User: The target is a glutaredoxin domain-containing protein from Sphaerotilaceae.

Target sequence: MPSALTAAQRRELALFVAVVLTATLAWEGWGLWRTSQQDQALRAVVQPGDLRLISSVTCPFCTQARLRLREAQVPFSECFIERDAACAAEFQAHGAPGTPLVLVRGQAQLGFRAERVVQALQARRQAAERGR

Starting minibinder: PSPYMQKIIRIVALIIDIISILAYLEALLSGKASLEVFLAIAIITQKIHYEARKRLEELDEKMQEYPFPKGSKEYRKYLGLDDDDQ

Backbone model:
Amino acid sequence: MPSALTAAQRRELALFVAVVLTATLAWEGWGLWRTSQQDQALRAVVQPGDLRLISSVTCPFCTQARLRLREAQVPFSECFIERDAACAAEFQAHGAPGTPLVLVRGQAQLGFRAERVVQALQARRQAAERGR
Amino acid sequence: PSPYMQKIIRIVALIIDIISILAYLEALLSGKASLEVFLAIAIITQKIHYEARKRLEELDEKMQEYPFPKGSKEYRKYLGLDDDDQ
Repeated sequence: MPSALTAAQRRELALFVAVVLTATLAWEGWGLWRTSQQDQALRAVVQPGDLRLISSVTCPFCTQARLRLREAQVPFSECFIERDAACAAEFQAHGAPGTPLVLVRGQAQLGFRAERVVQALQARRQAAERGR
Repeated sequence: PSPYMQKIIRIVALIIDIISILAYLEALLSGKASLEVFLAIAIITQKIHYEARKRLEELDEKMQEYPFPKGSKEYRKYLGLDDDDQ
């Protein structure tokens, strides 16, 4: 059983706890800052009509993508291959590679990754600027 | 990362912090606490935080890809094509 701590020992322990908790909170805040930067990049480049999800009703990664896009306030449309024959036909037209199938201005990506979406839209913007 | 992975990352961070506090408490009770031990435990804790977060974020990224070969039963279930199996 630990002995009772002296006042000096309690002060040293409190300082250590404060340092450790401060470092953990700073690390957490830095992680949230990075996530916020990705969300801002998505909002800056994604316009209504740019992003379409071909999803399945039982796909957990589709649910994760939907929640991520909603929380980031990024405009997107979504259809479900089990509920919509046109959606299923579109999915098959891309070779049925898996869900979520993310269409960025018609260009298919398997799975949602914010970095790939931003890169694809930025590449299109930069190509348009060079062609001026 | 996903909401579930964020919760796991926070729980792992809490466990690492508790272990670090117990390690420093043991040093205090043994009379071996010093500035060098304080800093050593704090630095080691932050390295462990970094490695644990890195590994969990890599796992989260892998979980966002479809993990099964095309044509497998798991892949079809992931897509929801065979979910009505009886």

Expert: Every structure and binding outcome discussed here is computed, not measured.

User: Real talk, is S20L/E61W/Y75E bad news for binding?

Expert: Yes, predicted binding suffers. In the starting binder, Ser20 rests against the target's Phe16, Glu61 forms a salt bridge with its Arg113, and Tyr75 grazes its Ala96. The variant has no reliable pose, so the cause is unclear. The starting design stays.

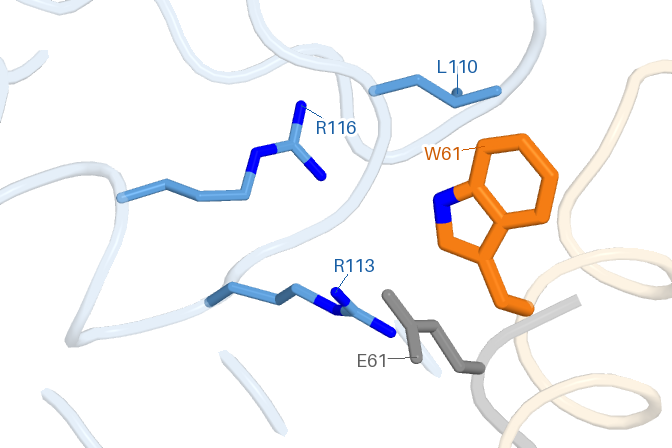
E61W near target Leu110, Arg113 and Arg116, with the old side chain gray, the new one orange and target residues blue. Each close-up shows one of several predicted models, with close polar atoms joined by dashes; only those that persist from model to model count as bonds in the text.

User: Should I expect D17R to boost binding?

Expert: No, expect a steep decline. Asp17, on the binder's first helix, sits against target Val20 and hydrogen-bonds to target Thr24. With arginine, no convincing complex emerges. A long, positive side chain probably fits poorly where a short acid accepts that bond.

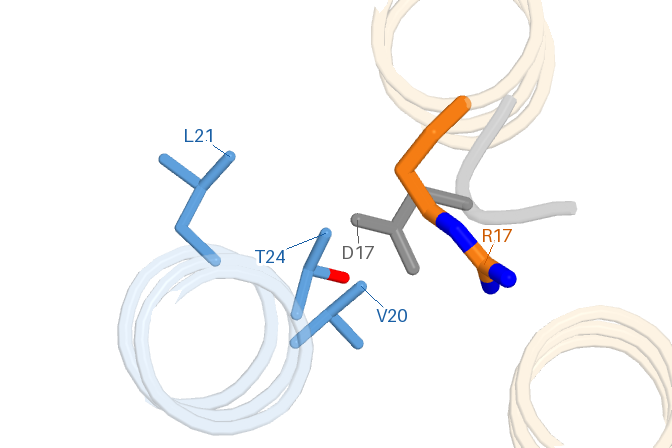
D17R with target Val20, Leu21 and Thr24.

User: Is this binder improved by E65Y?

Expert: It appears so, by prediction. In the binder's loop after the second helix, Glu65 only brushes target Arg113, whereas Tyr65 lies against target Leu110, a hydrophobic partner suited to a ring. The pose shifts: binder Tyr66 gains a backbone-to-backbone hydrogen bond with target Thr99, while binder His49 leaves target Thr24. This becomes the best design so far.

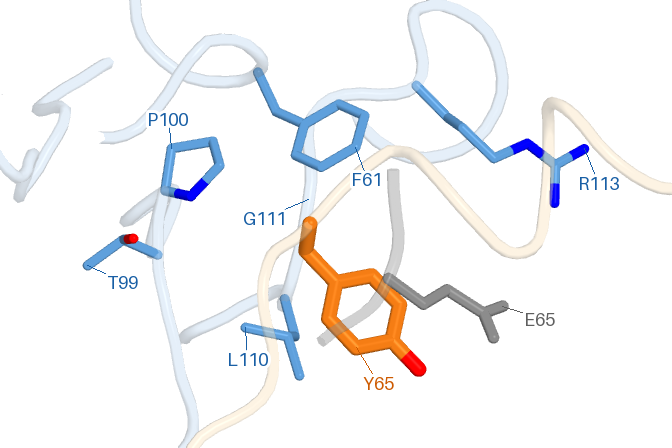
E65Y among target Phe61, Thr99, Leu110 and Arg113.

User: How would binding shift if the binder took on Y24W/Q64F/Y66F?

Expert: It would likely weaken sharply. Binder Tyr24 hydrogen-bonds to target Glu12 and nestles against Leu13 and Phe16 there. In the binder's loop, Gln64 meets target Arg113 and Tyr66 bonds to target Thr99. The variant cannot be placed reliably. Tryptophan may be too bulky at 24, but no swap is isolated.

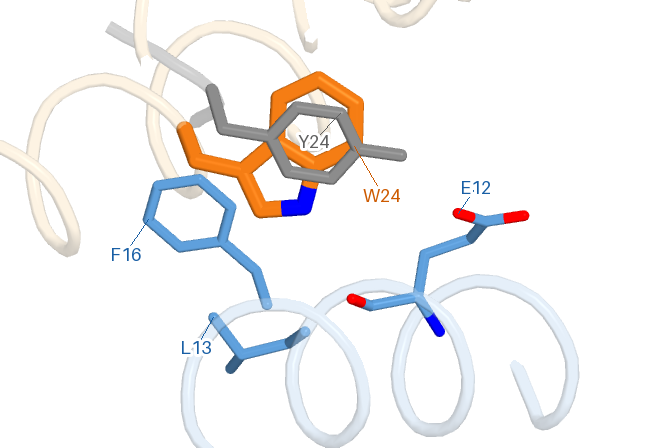
Y24W with target Glu12, Leu13 and Phe16.

User: How would S20E/Y24L change the interaction?

Expert: It is predicted to weaken it greatly, leaving no dependable pose. Glutamate puts a charge where binder Ser20 touches target Phe16, and leucine lacks both Tyr24's ring and the hydroxyl that bonds to target Glu12. Either could be costly.

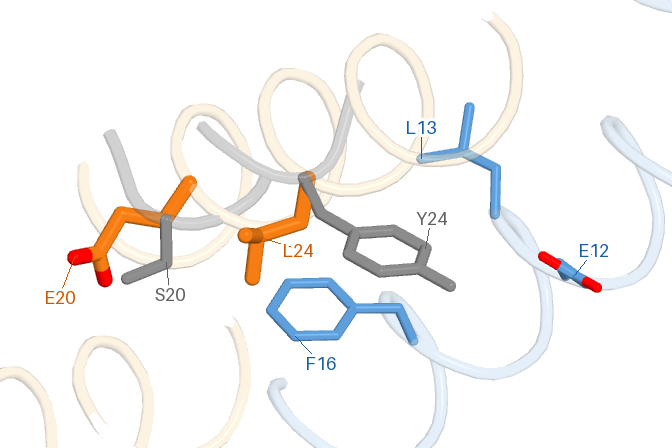
S20E/Y24L laid onto the earlier pose, with target Glu12, Leu13 and Phe16.

User: Is Y65H/Y78M bad news for binding?

Expert: No, the prediction is neutral. Binder His65 keeps tyrosine's contact with target Leu110. In the binder's third helix, Tyr78 touches target Ile81 and Phe91 and hydrogen-bonds to Gln92 through a backbone atom, while Met78 merely skims target Glu82. Those contacts seem dispensable, but neither swap is kept.

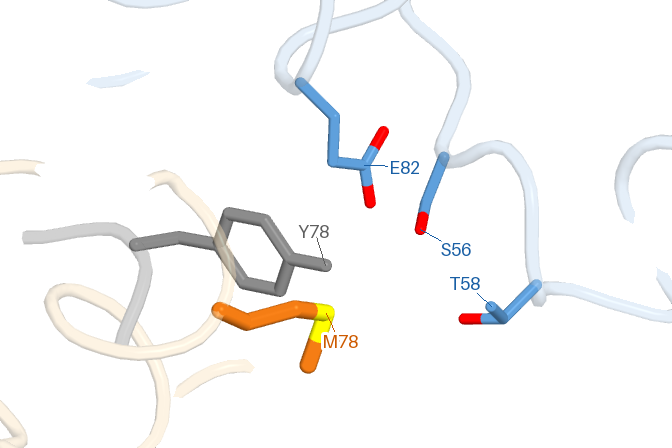
Y78M near target Ser56, Thr58 and Glu82, with the old binder laid onto the new pose.

User: Should I expect L28I/E61A/Y78I to boost binding?

Expert: No, expect little change. Binder Ile28 still meets target Gln9 and Leu13, but loses leucine's contact with Glu12 and the backbone bond to Gln9. Binder Tyr24 also lets go of Leu13. Ala61 gives up the salt bridge to target Arg113, and Ile78 rests on target Ile81 and Glu82. The bridge looks nonessential, and the E65Y design stays.

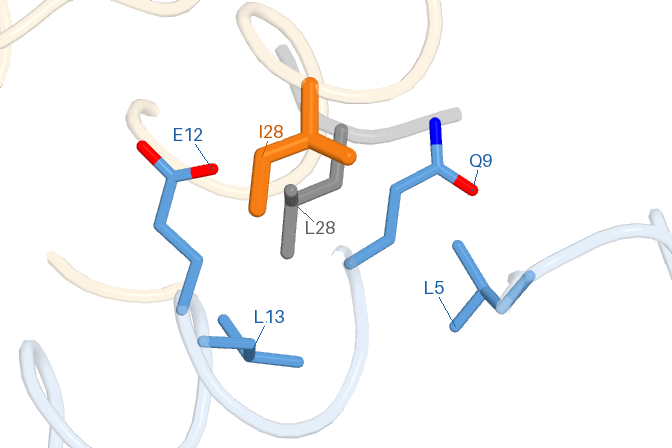
L28I with target Leu5, Gln9, Glu12 and Leu13.

User: Is the binder improved by S20V/A33G?

Expert: It appears not; predicted binding worsens. Binder Val20 touches target Phe16 as serine does, and Gly33 loses alanine's faint contact with target Glu12. The binder's Leu35, Leu39 and Ala42 reach Phe16, but its Tyr24, Leu25 and Leu28 lose packing against target Glu12, Leu5 and Gln9, respectively. The new contacts apparently fail to make up for the first helix loosening.

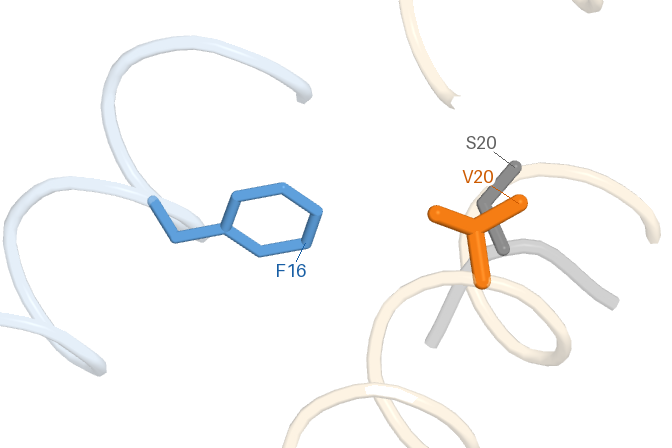
S20V beside target Phe16, with the old binder laid onto the new pose.

User: How would binding shift with M63N?

Expert: It would probably not shift. Methionine and asparagine both lean on target Phe61 from this loop position, so a hydrophobic side chain seems optional. Met63 stays.

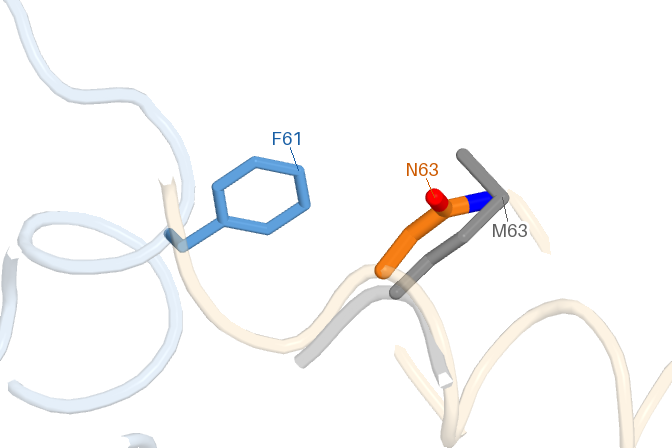
M63N beside target Phe61.

User: How would K47L/E61K/E74Y change the interaction?

Expert: It is predicted to strengthen it, though the contacts don't explain why. Binder positions 47 and 74 have no lasting target contact before or after, and Lys61 only grazes target Arg113, where glutamate forms a salt bridge. All three swaps join the best design so far.

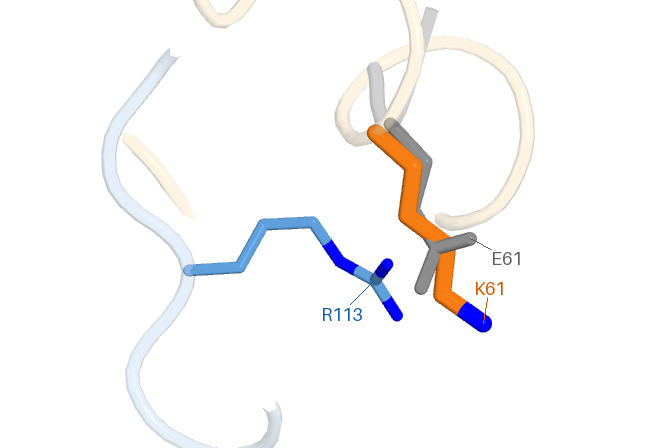
E61K beside target Arg113.

User: Real talk, is Q46K bad news?

Expert: Yes, modelled binding suffers. Gln46, on the binder's second helix, hydrogen-bonds to target Trp27. Lysine instead lies along target Ala23 and Trp27 and bonds to Thr24. Target Glu28 also changes salt-bridge partners, from binder Arg10 to Arg53. A neutral amide may suit this largely nonpolar stretch better than a charge.

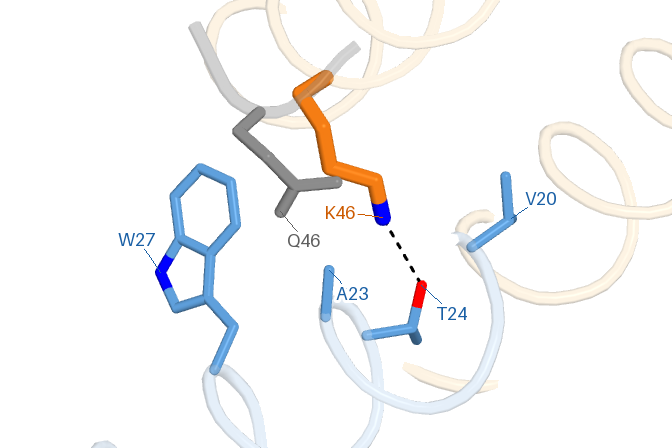
Q46K with target Val20, Ala23, Thr24 and Trp27.

User: Should I expect a boost from D17F/I41W?

Expert: No, expect a large drop, with no trustworthy pose. Phenylalanine cannot make binder Asp17's hydrogen bond to target Thr24, and tryptophan may crowd target Phe16, which binder Ile41 touches. The result echoes D17R, though either swap could be responsible here.

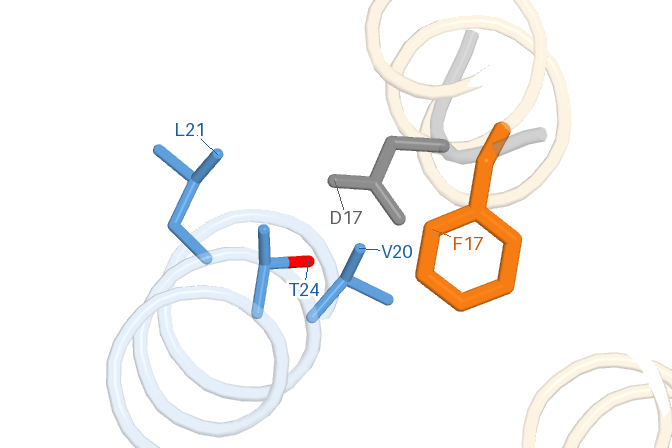
D17F laid onto the earlier pose, with target Val20, Leu21 and Thr24.

User: Is the binder improved by L25Q/F38I/R53Q?

Expert: It appears not; computed binding worsens. Binder Gln25 keeps target Leu13 but loses Leu5. Binder Phe38 covers target Leu15, Phe16 and Val19, whereas Ile38 makes no steady contact. Binder Ile41 also leaves Phe16, and Ser2 loses its bond to target Gln64. Gln53 settles on target Trp27 and removes a positive charge near target Arg34, but the lost hydrophobic packing probably matters more.

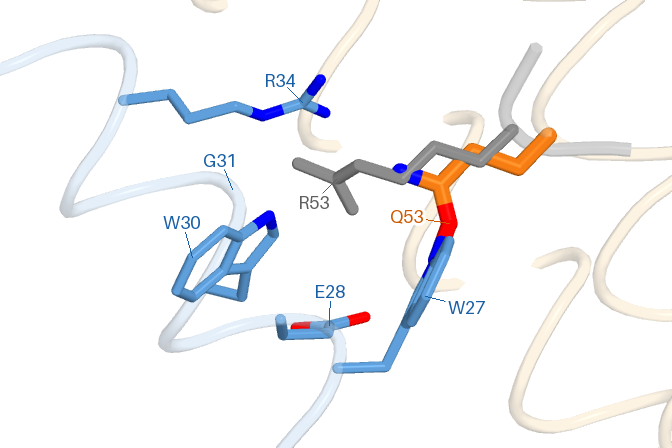
R53Q with target Trp27, Glu28, Trp30 and Arg34.

User: How would binding shift if the binder took on Y65E/Y66H?

Expert: It would likely weaken. Binder Glu65 trades target Leu110 for a salt bridge with Arg113 and contact with Arg116. His66 loses the backbone bond to target Thr99 and just brushes Leu110. The pose moves: binder Tyr78 reaches target Phe61, but binder Phe68 loses target Ile81, Phe91 and its backbone bond to Pro97. The salt bridge seems poor compensation for unseating the loop.

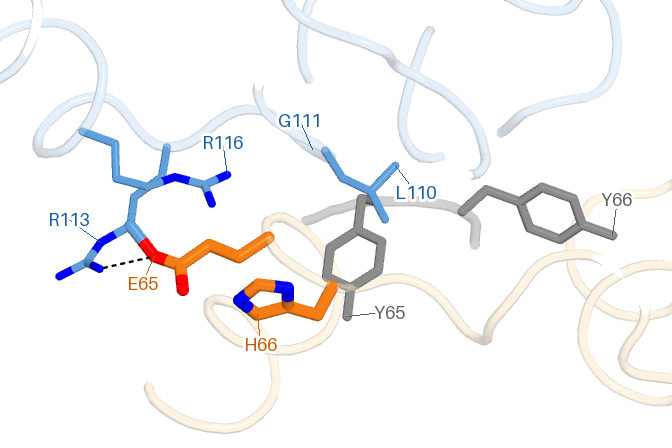
Y65E/Y66H near target Leu110, Arg113 and Arg116, with the old binder laid onto the new pose.

User: How would R10A/M63N/F68A change the interaction?

Expert: It is expected to weaken it. Binder Ala10 drops the salt bridge to target Glu28, which binder Arg53 picks up, and Asn63 stays on target Phe61. Binder Phe68 nestles among target Ile81, Phe91, Gly98 and Thr99 and bonds to Pro97's backbone, while Ala68 hardly reaches Pro97. Binder His49 and Leu79 lose target Trp27 and Ala96, respectively. Removing the ring is a plausible cause, though it isn't isolated.

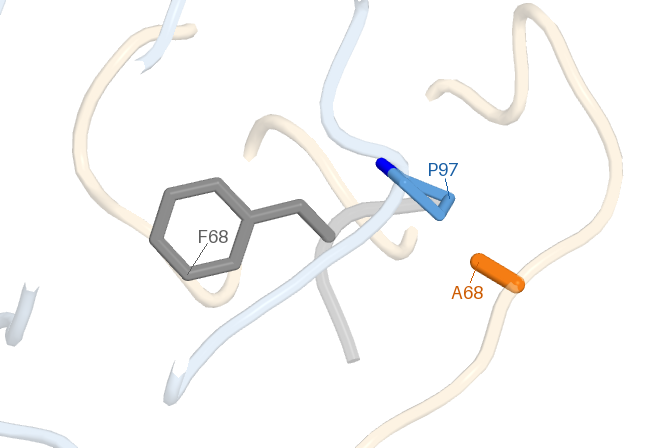
F68A near target Pro97, with the old binder laid onto the new pose.

User: Is P1R/Y24D/H49D bad news for binding?

Expert: Yes, predicted binding suffers badly, and no credible pose remains. Binder Pro1 only skims target Thr35, but Tyr24 and His49 rest on target Phe16 and Trp27, respectively. Aspartates remove those rings and may repel target Glu12 and Glu28. Every variant replacing Tyr24 so far fares poorly, though always alongside other swaps.

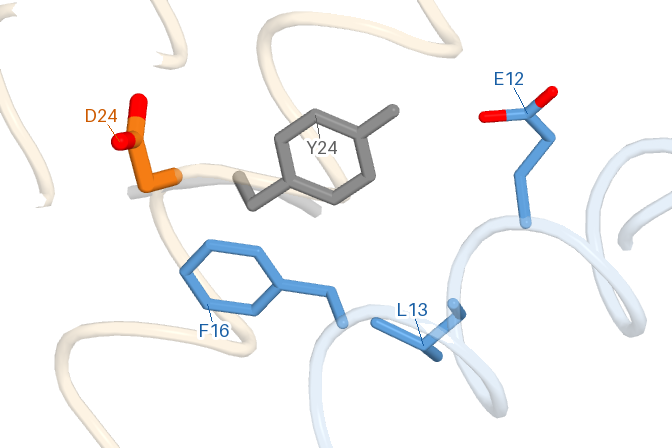
Y24D laid onto the earlier pose, with target Glu12, Leu13 and Phe16.

User: Should I expect Y4F/Y66R to boost binding?

Expert: No, expect essentially no change. Binder Phe4 loses tyrosine's slight touch on target Gln64. Binder Arg66 keeps the backbone bond to target Thr99, adds a hydrogen bond to Thr58, and lies against Cys59 and Phe61. The backbone's placement may matter more than the side chain here. Neither swap is kept.

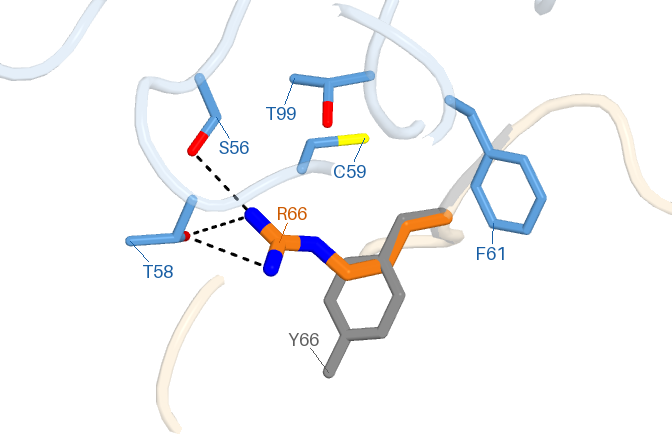
Y66R with target Thr58, Cys59, Phe61 and Thr99.

User: Is the binder improved by Q6R/R10A?

Expert: It appears so, by prediction. Binder Gln6 and Arg10 both engage target Glu28. Arg6 instead forms a salt bridge with target Glu71, despite the like charge of target Arg68 nearby. Ala10 scarcely touches Glu28, which pairs with binder Arg53. Binder Pro3 gains target Arg68, and Tyr4 gains a backbone bond to target Gln64 as Ser2 loses its bond there. The binder's N-terminal end may be better anchored, and the pair enters the best design so far.

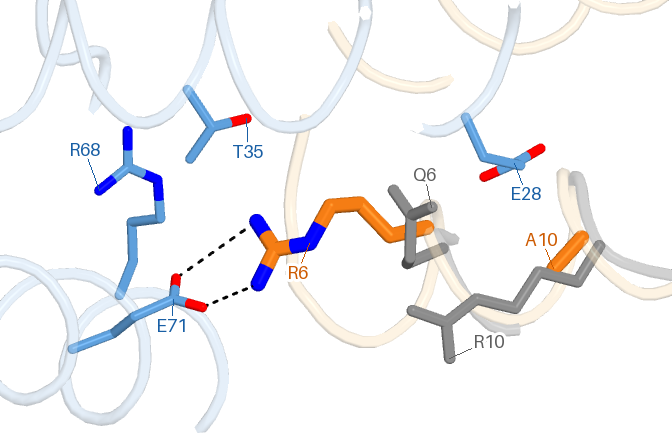
Q6R/R10A with target Glu28, Thr35, Arg68 and Glu71.

User: How would binding shift with R6Q/Y50P?

Expert: It would likely weaken a great deal. Binder Gln6 loses the bridge to target Glu71 and only grazes target Thr35. Pro50 still touches target Trp27, as tyrosine does, but neighboring His49 no longer does. Proline may distort the binder's second helix, so the lost bridge can't be singled out. The variant is set aside.

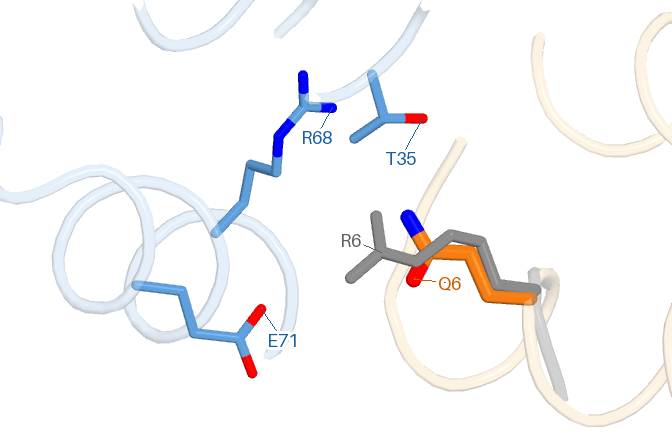
R6Q with target Thr35, Arg68 and Glu71.

User: Which design is best overall?

Expert: The one carrying Q6R/R10A/K47L/E61K/E65Y/E74Y. It is predicted to bind far better than the start, with a confidently modelled interface.

Final sequence: PSPYMRKIIAIVALIIDIISILAYLEALLSGKASLEVFLAIAIITQLIHYEARKRLEELDKKMQYYPFPKGSKYYRKYLGLDDDDQ

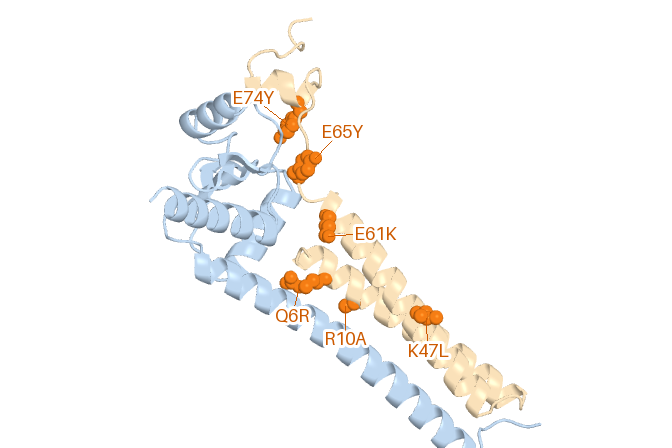
The final complex, with the target pale blue, the binder pale orange and side chains that differ from the start as orange spheres.

User: What does this target want from a binder?

Expert: The predictions favor hydrophobic cover of the target's N-terminal helix: binder Ile21, Tyr24, Phe38 and Ile41 around target Phe16, and binder Leu25, Leu28 and Leu29 over target Leu5 and Leu13. Farther along, they favor small hydrogen-bonding side chains, with binder Asp17 at target Thr24 and Gln46 at target Trp27, which binder His49 and Tyr50 also touch.

In the binder's loop, they favor a ring at 65 against target Leu110, the backbone of 66 bonded to target Thr99, and Phe68 beside target Phe91. Binder Arg6, together with Ala10, suits target Glu71, while binder Arg53 serves target Glu28. Binder positions 61, 63 and 78 look more tolerant.

They disfavor bulk at binder position 17, lysine at 46, and trading loop packing for a salt bridge. Replacing Ser20 or Tyr24, shrinking Phe38 or Phe68, and putting proline at 50 also look risky, though that evidence comes only from combined swaps.